# Fitting an antibody to an acidic helical surface

A helix lined with aspartate and glutamate poses a chemical problem: its carboxylates are well solvated, and a binder that covers them must replace the water it displaces. The target here, a DUF4164 family protein from the Rhizobium/Agrobacterium group, offered such a surface, with small alanines between the acids.

Target sequence: MADEDKDLLDALVRKRVSLVSTVSALTAKALKLAQAISGVDMDILRLELEISRNAPSTQLVQELHESQENAARMRAAHDDCLEEIAAAEEEVADVDRQIAVARQD

Starting antibody Fv: VH: QVQLQESGPGLVKPSETLSLTCTVSGSSLSSLIVHWVRQPPGKGLEGLGVIYGSGTTYYNSALMSRVTISKDNSKSQVSLKMSSLTAADTAVYYCARLRRRSSDGVWGQGTTVTVSS VL: DIQMTQSPSSLSASLGDRVTISCSASQGVNNYLNWYQQKPDGTVKLLIYYASTRYSGVPSRFSGSGSGTDYTLTISSLQPEDIATYYCQQANSYPWTFGGGTKLEIK

In silico complex, binder last:
């Protein structure tokens, strides 16, 4: 009985550590994606300016299109990363509620 | 532009394990959330579970003992396995991107699975 | 798990009618409520997310409202292409769950 409560509490604490580690890794990934998006956005602005100053070429238009698609993919990945962080944080909150109950018993 | 395509057997026998594959194209699977959803004939949509970019999964509580979702990032594939099939598991199976605040709500076309002797 | 109840289960209406579909959750879903359209061929598309935000490219005749446990999809003037089954889906707590659907037919 006391050993079963200790085993439950130990399992919850281990789960919490794993979830927090996951949140930390996802937060780092989100930051890296945000930085990469900023870089691609700067490339897009450069290409747009170059096209406006010069007659558009097939190569410049294709480069712009590819950069815009790349930015869209990065934004989708960034959004998914933020959603996963939110889900993991909800699970941490649930684990914390379970830990509080286990300690009161 | 992310695209999803389901594939798998059309006919399986009761008590066997269903194995379906969702092939993801247009973006790296390593960063994407993918859901499995099914629809029995003449009935509504039922979510089966989700796999996140990290590989973390969550399942429908009614089915969690029988369902496993996994992925292979190198093949851009998300897999659904469902054990102990019965006729009640006959449905169209979709992979989909369901989102809390959707910026792309892409669904596959669905694959029909019939569970019959 | 959060249970989602849609009403009516089916509906028949005339072109130009205002159509209202209700969705009730077994507990509050904090506006994390989506609406989907499934065409007769099985194609599923997002219409509304976060209770009231129209997805890109969705006609302005579609609108969503509600809060807490009670949400509504409205089609202000029914068009022929709106023949479909409509589903609500909560995205508040895993597992995310769907309503039973509302089959819409035109008289």
């Amino acid at each position: 009985m006391a050993d079963e409560d200790k085993d439950l509490l130990d399992a919850l604490v281990r789960k919490r550590v794993s979830l927090v580690s996951t949140v930390s890794a996802l937060t780092a990934k989100a930051l890296k994606l945000a930085q990469a998006i900023s870089g691609v956005d700067m490339d897009i602005l450069r290409l747009e300016l170059e096209i406006s100053r010069n007659a558009p070429s097939t190569q410049l238009v294709q480069e712009l299109h590819e950069s815009q698609e790349n930015a869209a993919r990065m934004r989708a990945a960034h959004d998914d990363c933020l959603e996963e962080i939110a889900a993991a944080e909800e699970e941490v909150a649930d684990v914390d509620r379970q830990i509080a109950v286990a300690r009161q018993d | 532009q992310v695209q999803l395509q389901e594939s798998g057997p059309g006919l399986v026998k009761p008590s066997e394990t269903l194995s379906l594959t969702c092939t993801v194209s247009g973006s790296s699977l390593s960063s994407l959330i993918v859901h499995w959803v099914r629809q029995p004939p003449g009935k509504g949509l039922e979510g089966l579970g989700v796999i996140y970019g990290s590989g973390t999964t969550y399942y429908n509580s009614a089915l969690m003992s029988r369902v496993t979702i996994s992925k292979d990032n190198s093949k851009s594939q998300v897999s659904l396995k469902m054990s102990s099939l019965t006729a009640a598991d006959t449905a169209v199976y979709y992979c989909a991107r369901l989102r809390r605040r959707s910026s792309d709500g892409v669904w596959g076309q669905g694959t029909t699975v019939t569970v019959s002797s | 798990d959060i249970q989602m109840t849609q009403s009516p289960s089916s509906l028949s209406a005339s072109l130009g009618d205002r159509v209202t579909i209700s969705c009730s959750a077994s507990q509050g879903v904090n506006n994390y409520l989506n609406w989907y359209q499934q065409k007769p061929d099985g194609t599923v598309k997002l219409l509304i997310y976060y209770a009231s935000t129209r997805y890109s490219g969705v006609p302005s005749r579609f609108s969503g409202s509600g809060s807490g446990t009670d949400y509504t999809l409205t089609i202000s003037s029914l068009q022929p292409e709106d023949i479909a089954t409509y589903y609500c889906q909560q995205a508040n707590s895993y597992p995310w769950t769907f309503g039973g659907g509302t089959k819409l037919e035109i008289k």

Nothing was measured in a lab: all structures were computed, and each effect was judged from the predicted interface. Every candidate was made from the template, the best design up to that point, and compared with it. Antibody residues are marked VH or VL and numbered sequentially along each chain; unmarked residues are the target's.

## VH G26->S/G53->A/S54->T

VH G26 grazed R73. The backbones of VH G53 and VH S54 hydrogen-bonded to E84, as did the serine's hydroxyl. The candidate was predicted to bind worse, and no reliable pose emerged. Added methyl groups may have crowded the CDR-H2 turn around E84, though no edit was tested alone.

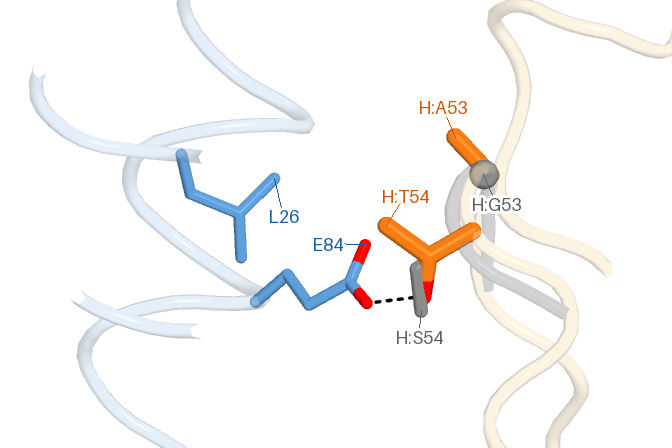
VH S54->T and G53->A near target L26 and E84, with old side chains gray, new ones orange and target residues blue. In every panel, a dashed line is a polar contact in that particular model; the discussion ignores those that don't recur across predictions.

## VH S27->W/Y58->F/D104->H

VH S27 rested against R73, VH Y58 contacted and hydrogen-bonded to E91, and VH D104 brushed A76. Predicted binding was worse, and the placement was uncertain. Phenylalanine lacks the hydroxyl that E91 had used, which was one possible cost among these edits.

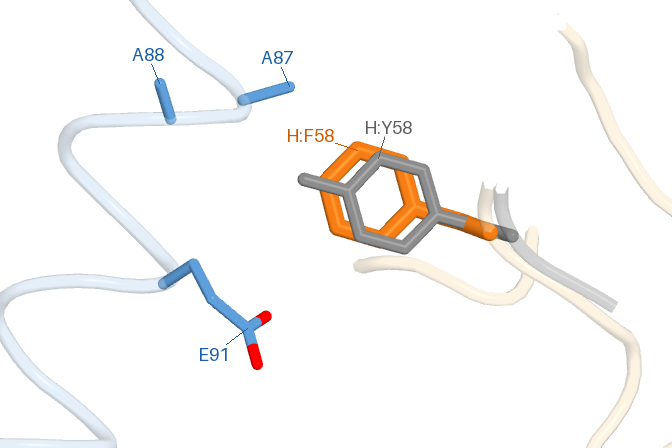
VH Y58->F with target A87, A88 and E91.

## VH S31->L and VL T53->V

VH S31 hydrogen-bonded to K29 and lay against A77; VL T53 had no stable contact. This candidate was predicted to bind about equally well. VH L31 packed against K29 and A77, while VL V53 stayed out of contact. The hydrogen bonds to K29, including one from VH S30, vanished, suggesting they were dispensable or offset by packing.

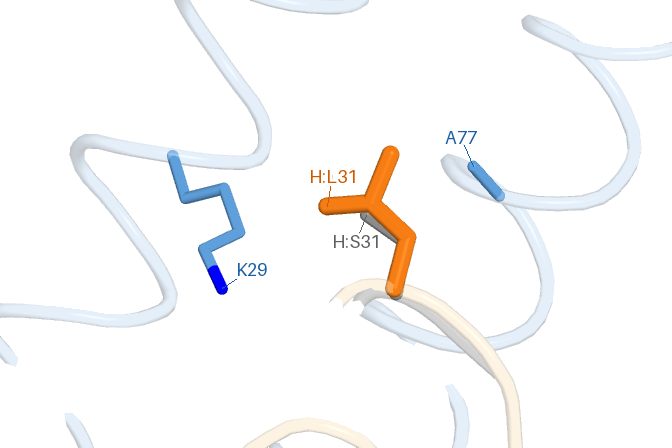
VH S31->L with target K29 and A77.

## VH I33->W/R100->T/S103->G

VH I33 packed against D80 and E83, with a backbone hydrogen bond to D80. VH R100 bonded to E83 through its backbone and paired with E90, and VH S103 hydrogen-bonded to D79. The prediction was for far worse binding, with no dependable pose. Adding bulk while removing a positive charge and a hydroxyl probably suited these acids poorly.

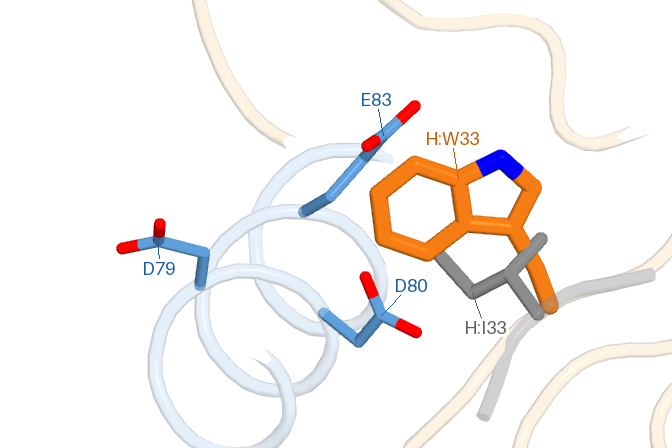
VH I33->W, laid onto the earlier pose, with target D79, D80 and E83.

## VH Y52->I/R100->Q

VH Y52 lay across E84 and A87, while VH R100 engaged E83 and E90. The pair was predicted to bind far worse and could not be placed with confidence. Glutamine can donate hydrogen bonds but cannot balance a charge. Both candidates lacking this arginine had fared badly, implicating it without isolating it.

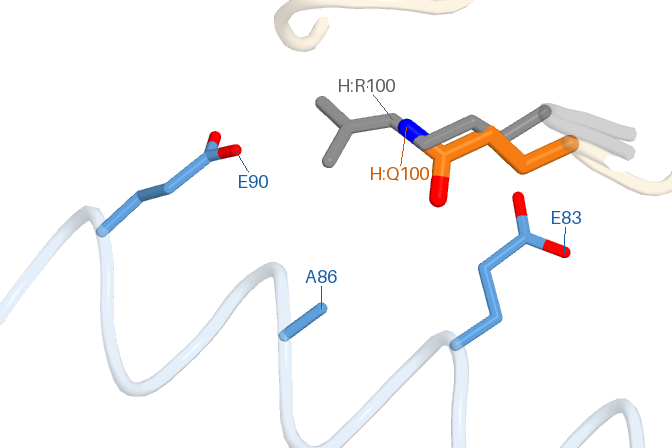
VH R100->Q, laid onto the earlier pose, with target E83, A86 and E90.

## VH S54->D/T56->S

VH S54 held E84 through backbone and side chain, and VH T56 only skimmed it. Modelled binding was far worse, leaving no trustworthy pose. Aspartate would replace a hydrogen-bond donor with a negative charge beside E84, making repulsion the likely explanation.

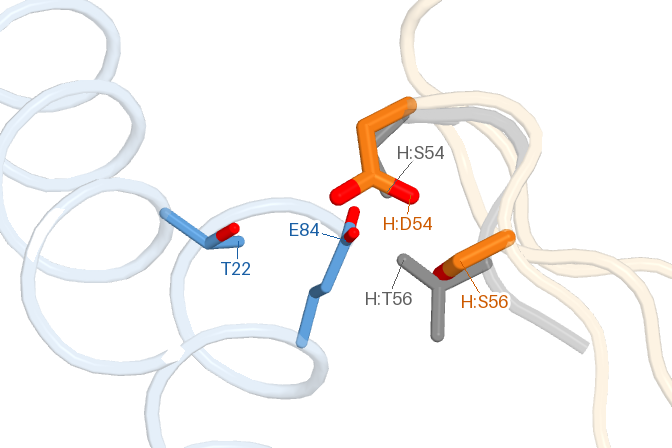
VH S54->D and T56->S, laid onto the earlier pose, with target T22 and E84.

## VH I33->H/Y52->L

VH I33 sat against D80 and E83, and VH Y52 covered E84 and A87. Predicted binding was essentially unchanged. VH H33 hydrogen-bonded to the D80 backbone and extended its packing to E84, while VH L52 kept only E84. VH S102 gained a bond to D79 and VL Y94 reached A87, perhaps offsetting lost CDR-H1 contacts with K29 and R73.

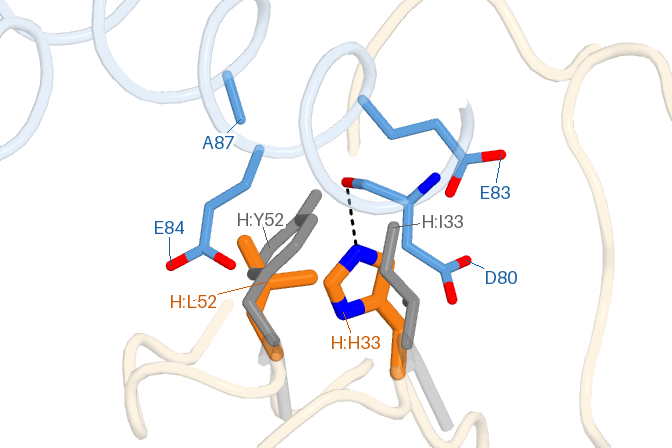
VH I33->H and Y52->L with target D80, E83, E84 and A87.

## VH Y52->F/Y58->R

VH Y52 packed against E84 and A87, and VH Y58 offered E91 a neutral hydrogen bond. The candidate was predicted to bind far better and became the template.

VH F52 preserved the packing, while VH R58 formed a salt bridge with E91 and hydrogen-bonded to the A87 backbone. At E83, VH R100 replaced VH R99 as the ionic partner, and VL Y94 added a hydrogen bond. VH R58 probably contributed most, since arginine supplies both donors and a complementary charge, but the edits were not separated.

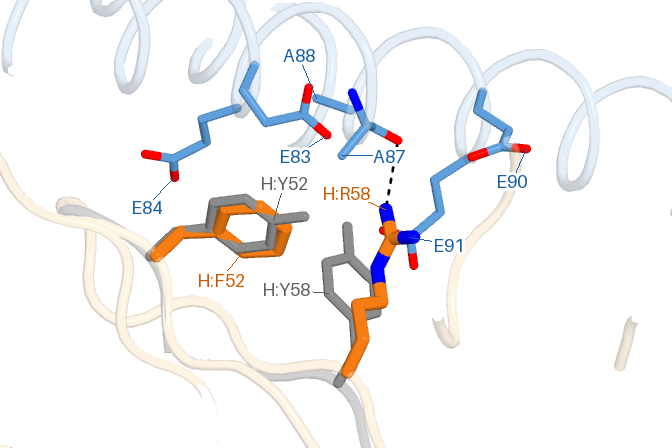
VH Y58->R and Y52->F with target E83, E84, A87, E90 and E91.

## VH I33->G/F52->W

VH I33 contacted D80 and E83, next to VH F52 on E84 and A87. Binding was predicted to stay about the same, so neither edit was kept. VH G33 hardly reached D80, and VH W52 lay over E83 and E84. The larger ring may have compensated for the missing isoleucine side chain.

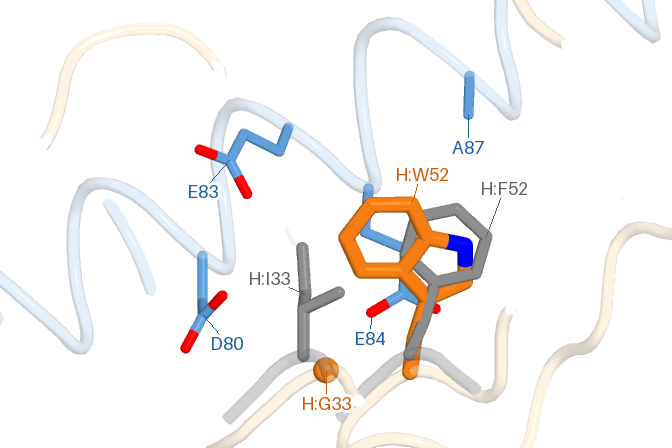
VH F52->W and I33->G with target D80, E83, E84 and A87.

## VH S31->N and VL S93->R

VH S31 touched A77 and hydrogen-bonded to K29; VL S93 lay at the fringe of E90. With binding predicted to be better, both edits entered the template. VH N31 reproduced the serine's contacts. VL R93 packed against E90 and paired with D94, despite approaching the target's like-charged R97, and the VL Y94 backbone bonded to E90. Engaging more of the acidic helix plausibly explained the gain.

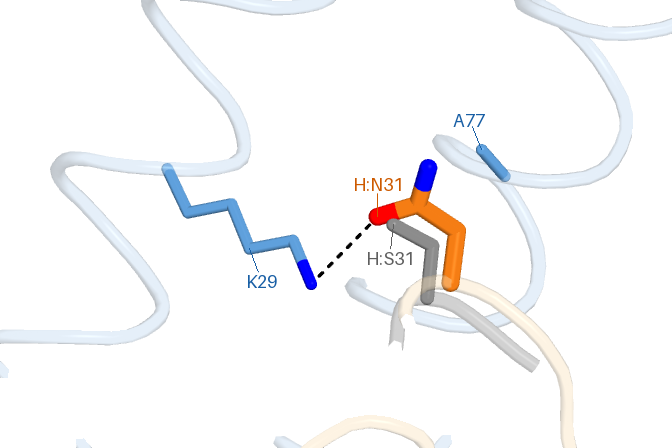
VH S31->N with target K29 and A77.

## VH N31->L/S54->D/R58->Y

VH N31 contacted K29 and A77, VH S54 bonded to E84, and VH R58 engaged A87 and E91. This combination was predicted to bind far worse and gave no credible pose. Leucine at VH 31 had been tolerated earlier, so suspicion fell on the acid introduced beside E84 and the charge withdrawn from E91.

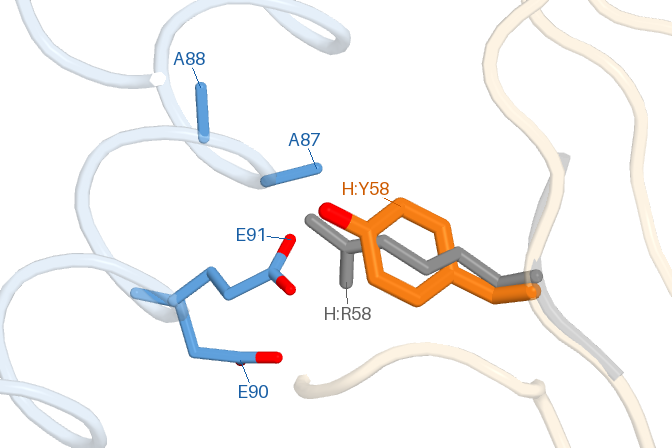
VH R58->Y, laid onto the earlier pose, with target A87, E90 and E91.

## VH L32->I/T56->L

VH L32 made only glancing contact with D80, as did VH T56 with E84. The candidate was predicted to bind worse. VH I32 remained marginal, and VH L56 reached A88. However, VH R58 lost its packing on A87, VL Y94 its backbone bond to E90, and VH S27 its contact with R73. Accommodating the new side chains may have cost more than it returned.

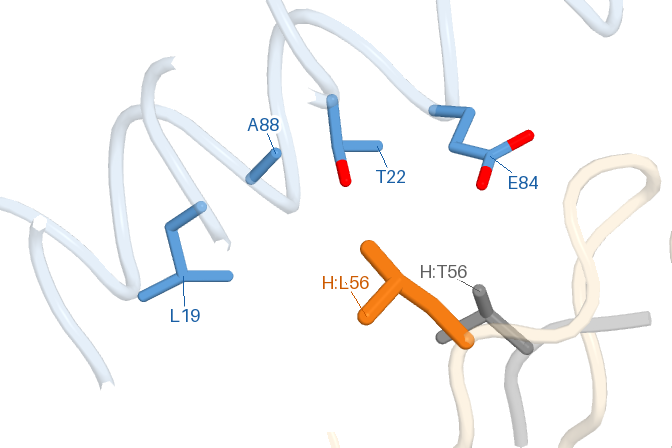
VH T56->L with target L19, T22, E84 and A88.

## VH L32->I/I33->G/T56->L

These edits replaced the same marginal residues and also VH I33, which lay against D80 and E83. Predicted binding was better, and this candidate became the template.

VH L56 now covered A87, A88 and E91. VH R58 gave up its bond to the A87 backbone but reached D94, and VH R99 bonded to the A76 backbone. Only the glycine distinguished this candidate from the previous one, so it made the difference in this background. Since VH G33 scarcely touched the target, it probably acted indirectly, giving the loops room to settle.

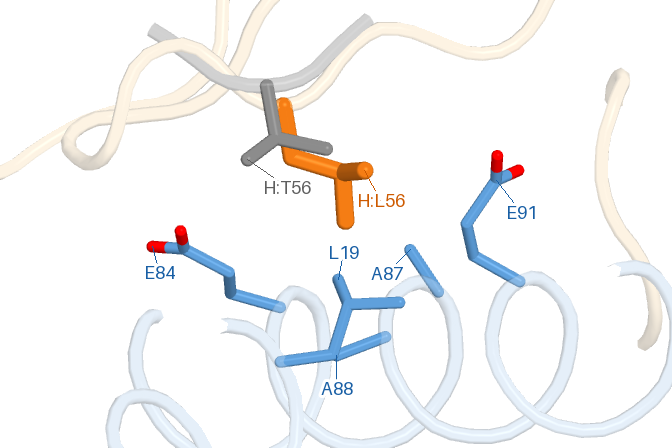
VH T56->L, with the old binder laid onto the new pose, near target A87, A88 and E91.

## VH S54->H/R58->H/R97->H

VH S54 bonded to E84, VH R58 formed salt bridges with E90, E91 and D94, and VH R97 paired with D80. The histidine candidate was predicted to bind far worse. VH H54 retained the E84 bonds and added packing against T22 and L26, but VH H58 was nearly out of reach, and VH H97 offered D80 only a hydrogen bond. Shorter and mostly neutral, histidine was apparently a poor substitute for arginine.

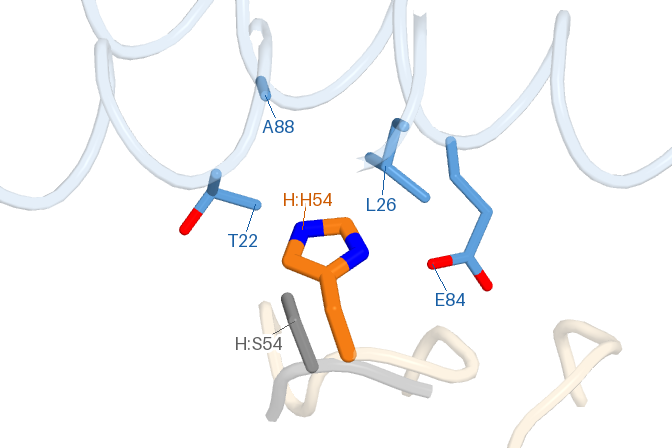
VH S54->H with target T22, L26, E84 and A88.

## VL T53->N/R54->L/R93->S

VL T53 and VL R54 made no lasting contact, and in this template VL R93 only brushed E90. Predicted binding held about level, and the template stayed. VL N53 and VL L54 remained uninvolved, while VL S93 also just grazed E90. VL R93 may have become redundant once VH R58 took over D94.

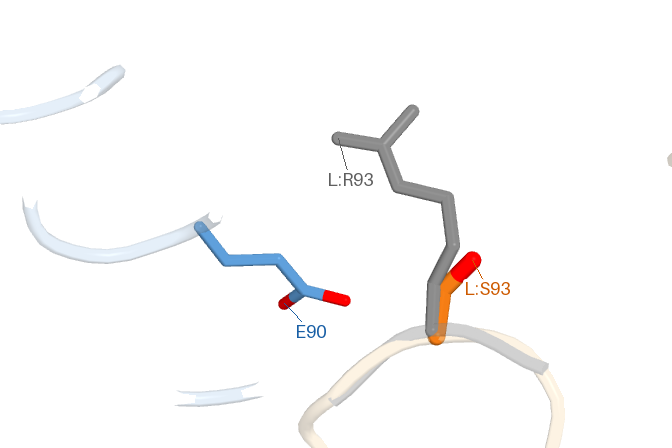
VL R93->S with target E90.

## VH N31->S/R97->N/S102->I

VH N31 was by now peripheral to K29 and D80, VH R97 paired with D80, and VH S102 hydrogen-bonded to D79. Far worse binding was predicted. VH S31 stayed peripheral, VH N97 hardly reached D80, and VH I102 had no stable contact. VH R99 also lost its salt bridge with E83. Depriving adjacent acids of their partners likely undermined CDR-H3.

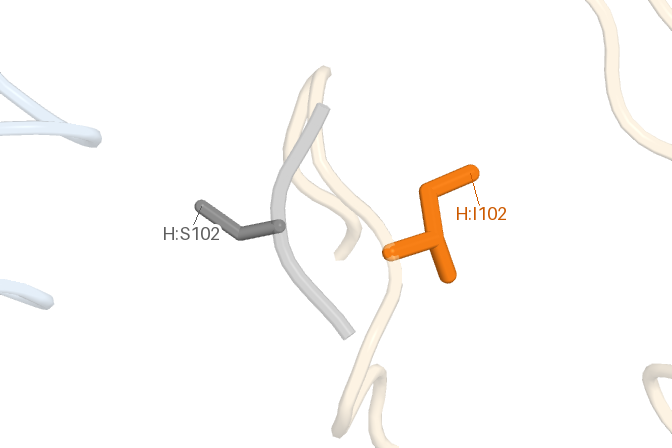
VH S102->I, with the old binder laid onto the new pose and no target residue near enough to draw.

## VH L98->K/S102->N and VL Y94->K

VH L98 skimmed E83, and VH S102 bonded to D79. VL Y94 spread over A86, A87 and E90 and hydrogen-bonded to E83 and E90. The candidate was predicted to bind far worse, and its pose shifted. VL K94 paired with E83, but VH K98 found no partner, VH N102 merely grazed A76, and VH R58 lost its salt bridges with E91 and D94. Extra positive charge apparently could not replace a well-fitted ring and hydroxyl.

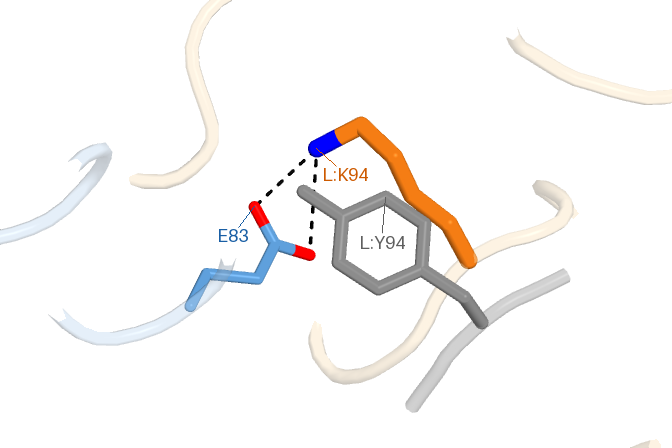
VL Y94->K, with the old binder laid onto the new pose, near target E83.

## What the predictions favored

The best design carried VH S31->N/L32->I/I33->G/Y52->F/T56->L/Y58->R and VL S93->R. It was predicted to bind far better than the starting antibody, with a confidently modelled interface.

Final Fv: VH: QVQLQESGPGLVKPSETLSLTCTVSGSSLSNIGVHWVRQPPGKGLEGLGVIFGSGLTRYNSALMSRVTISKDNSKSQVSLKMSSLTAADTAVYYCARLRRRSSDGVWGQGTTVTVSS VL: DIQMTQSPSSLSASLGDRVTISCSASQGVNNYLNWYQQKPDGTVKLLIYYASTRYSGVPSRFSGSGSGTDYTLTISSLQPEDIATYYCQQANRYPWTFGGGTKLEIK

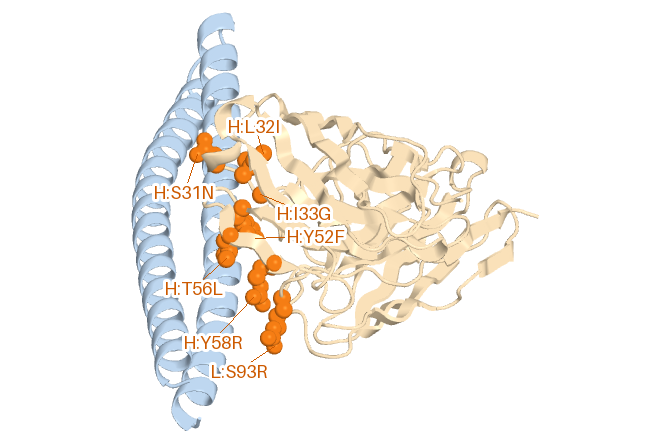
The final complex, with the target pale blue, the binder pale orange and side chains that differ from the start as orange spheres.

The predictions favored arginines placed within reach of the acids: VH R97 at D80, VH R99 at D80 and E83, and VH R58 at E90, E91 and D94, with VH R100 also holding E83. Small hydroxyl side chains suited D79 and E84, supplied by VH S102 and VH S54.

Between the charges, the surface around A86, A87 and A88 suited aromatic or aliphatic cover from VH F52, VH L56 and VL Y94, while VL W96 lay against E83. The leucine's partner edits mattered: it was favored only alongside glycine at VH 33. VH 31 and CDR-L2 appeared permissive.

Although most evidence came from combined edits, the predictions argued against an acid beside E84, shorter neutral replacements for the central arginines, and trading the VL Y94 ring for more positive charge.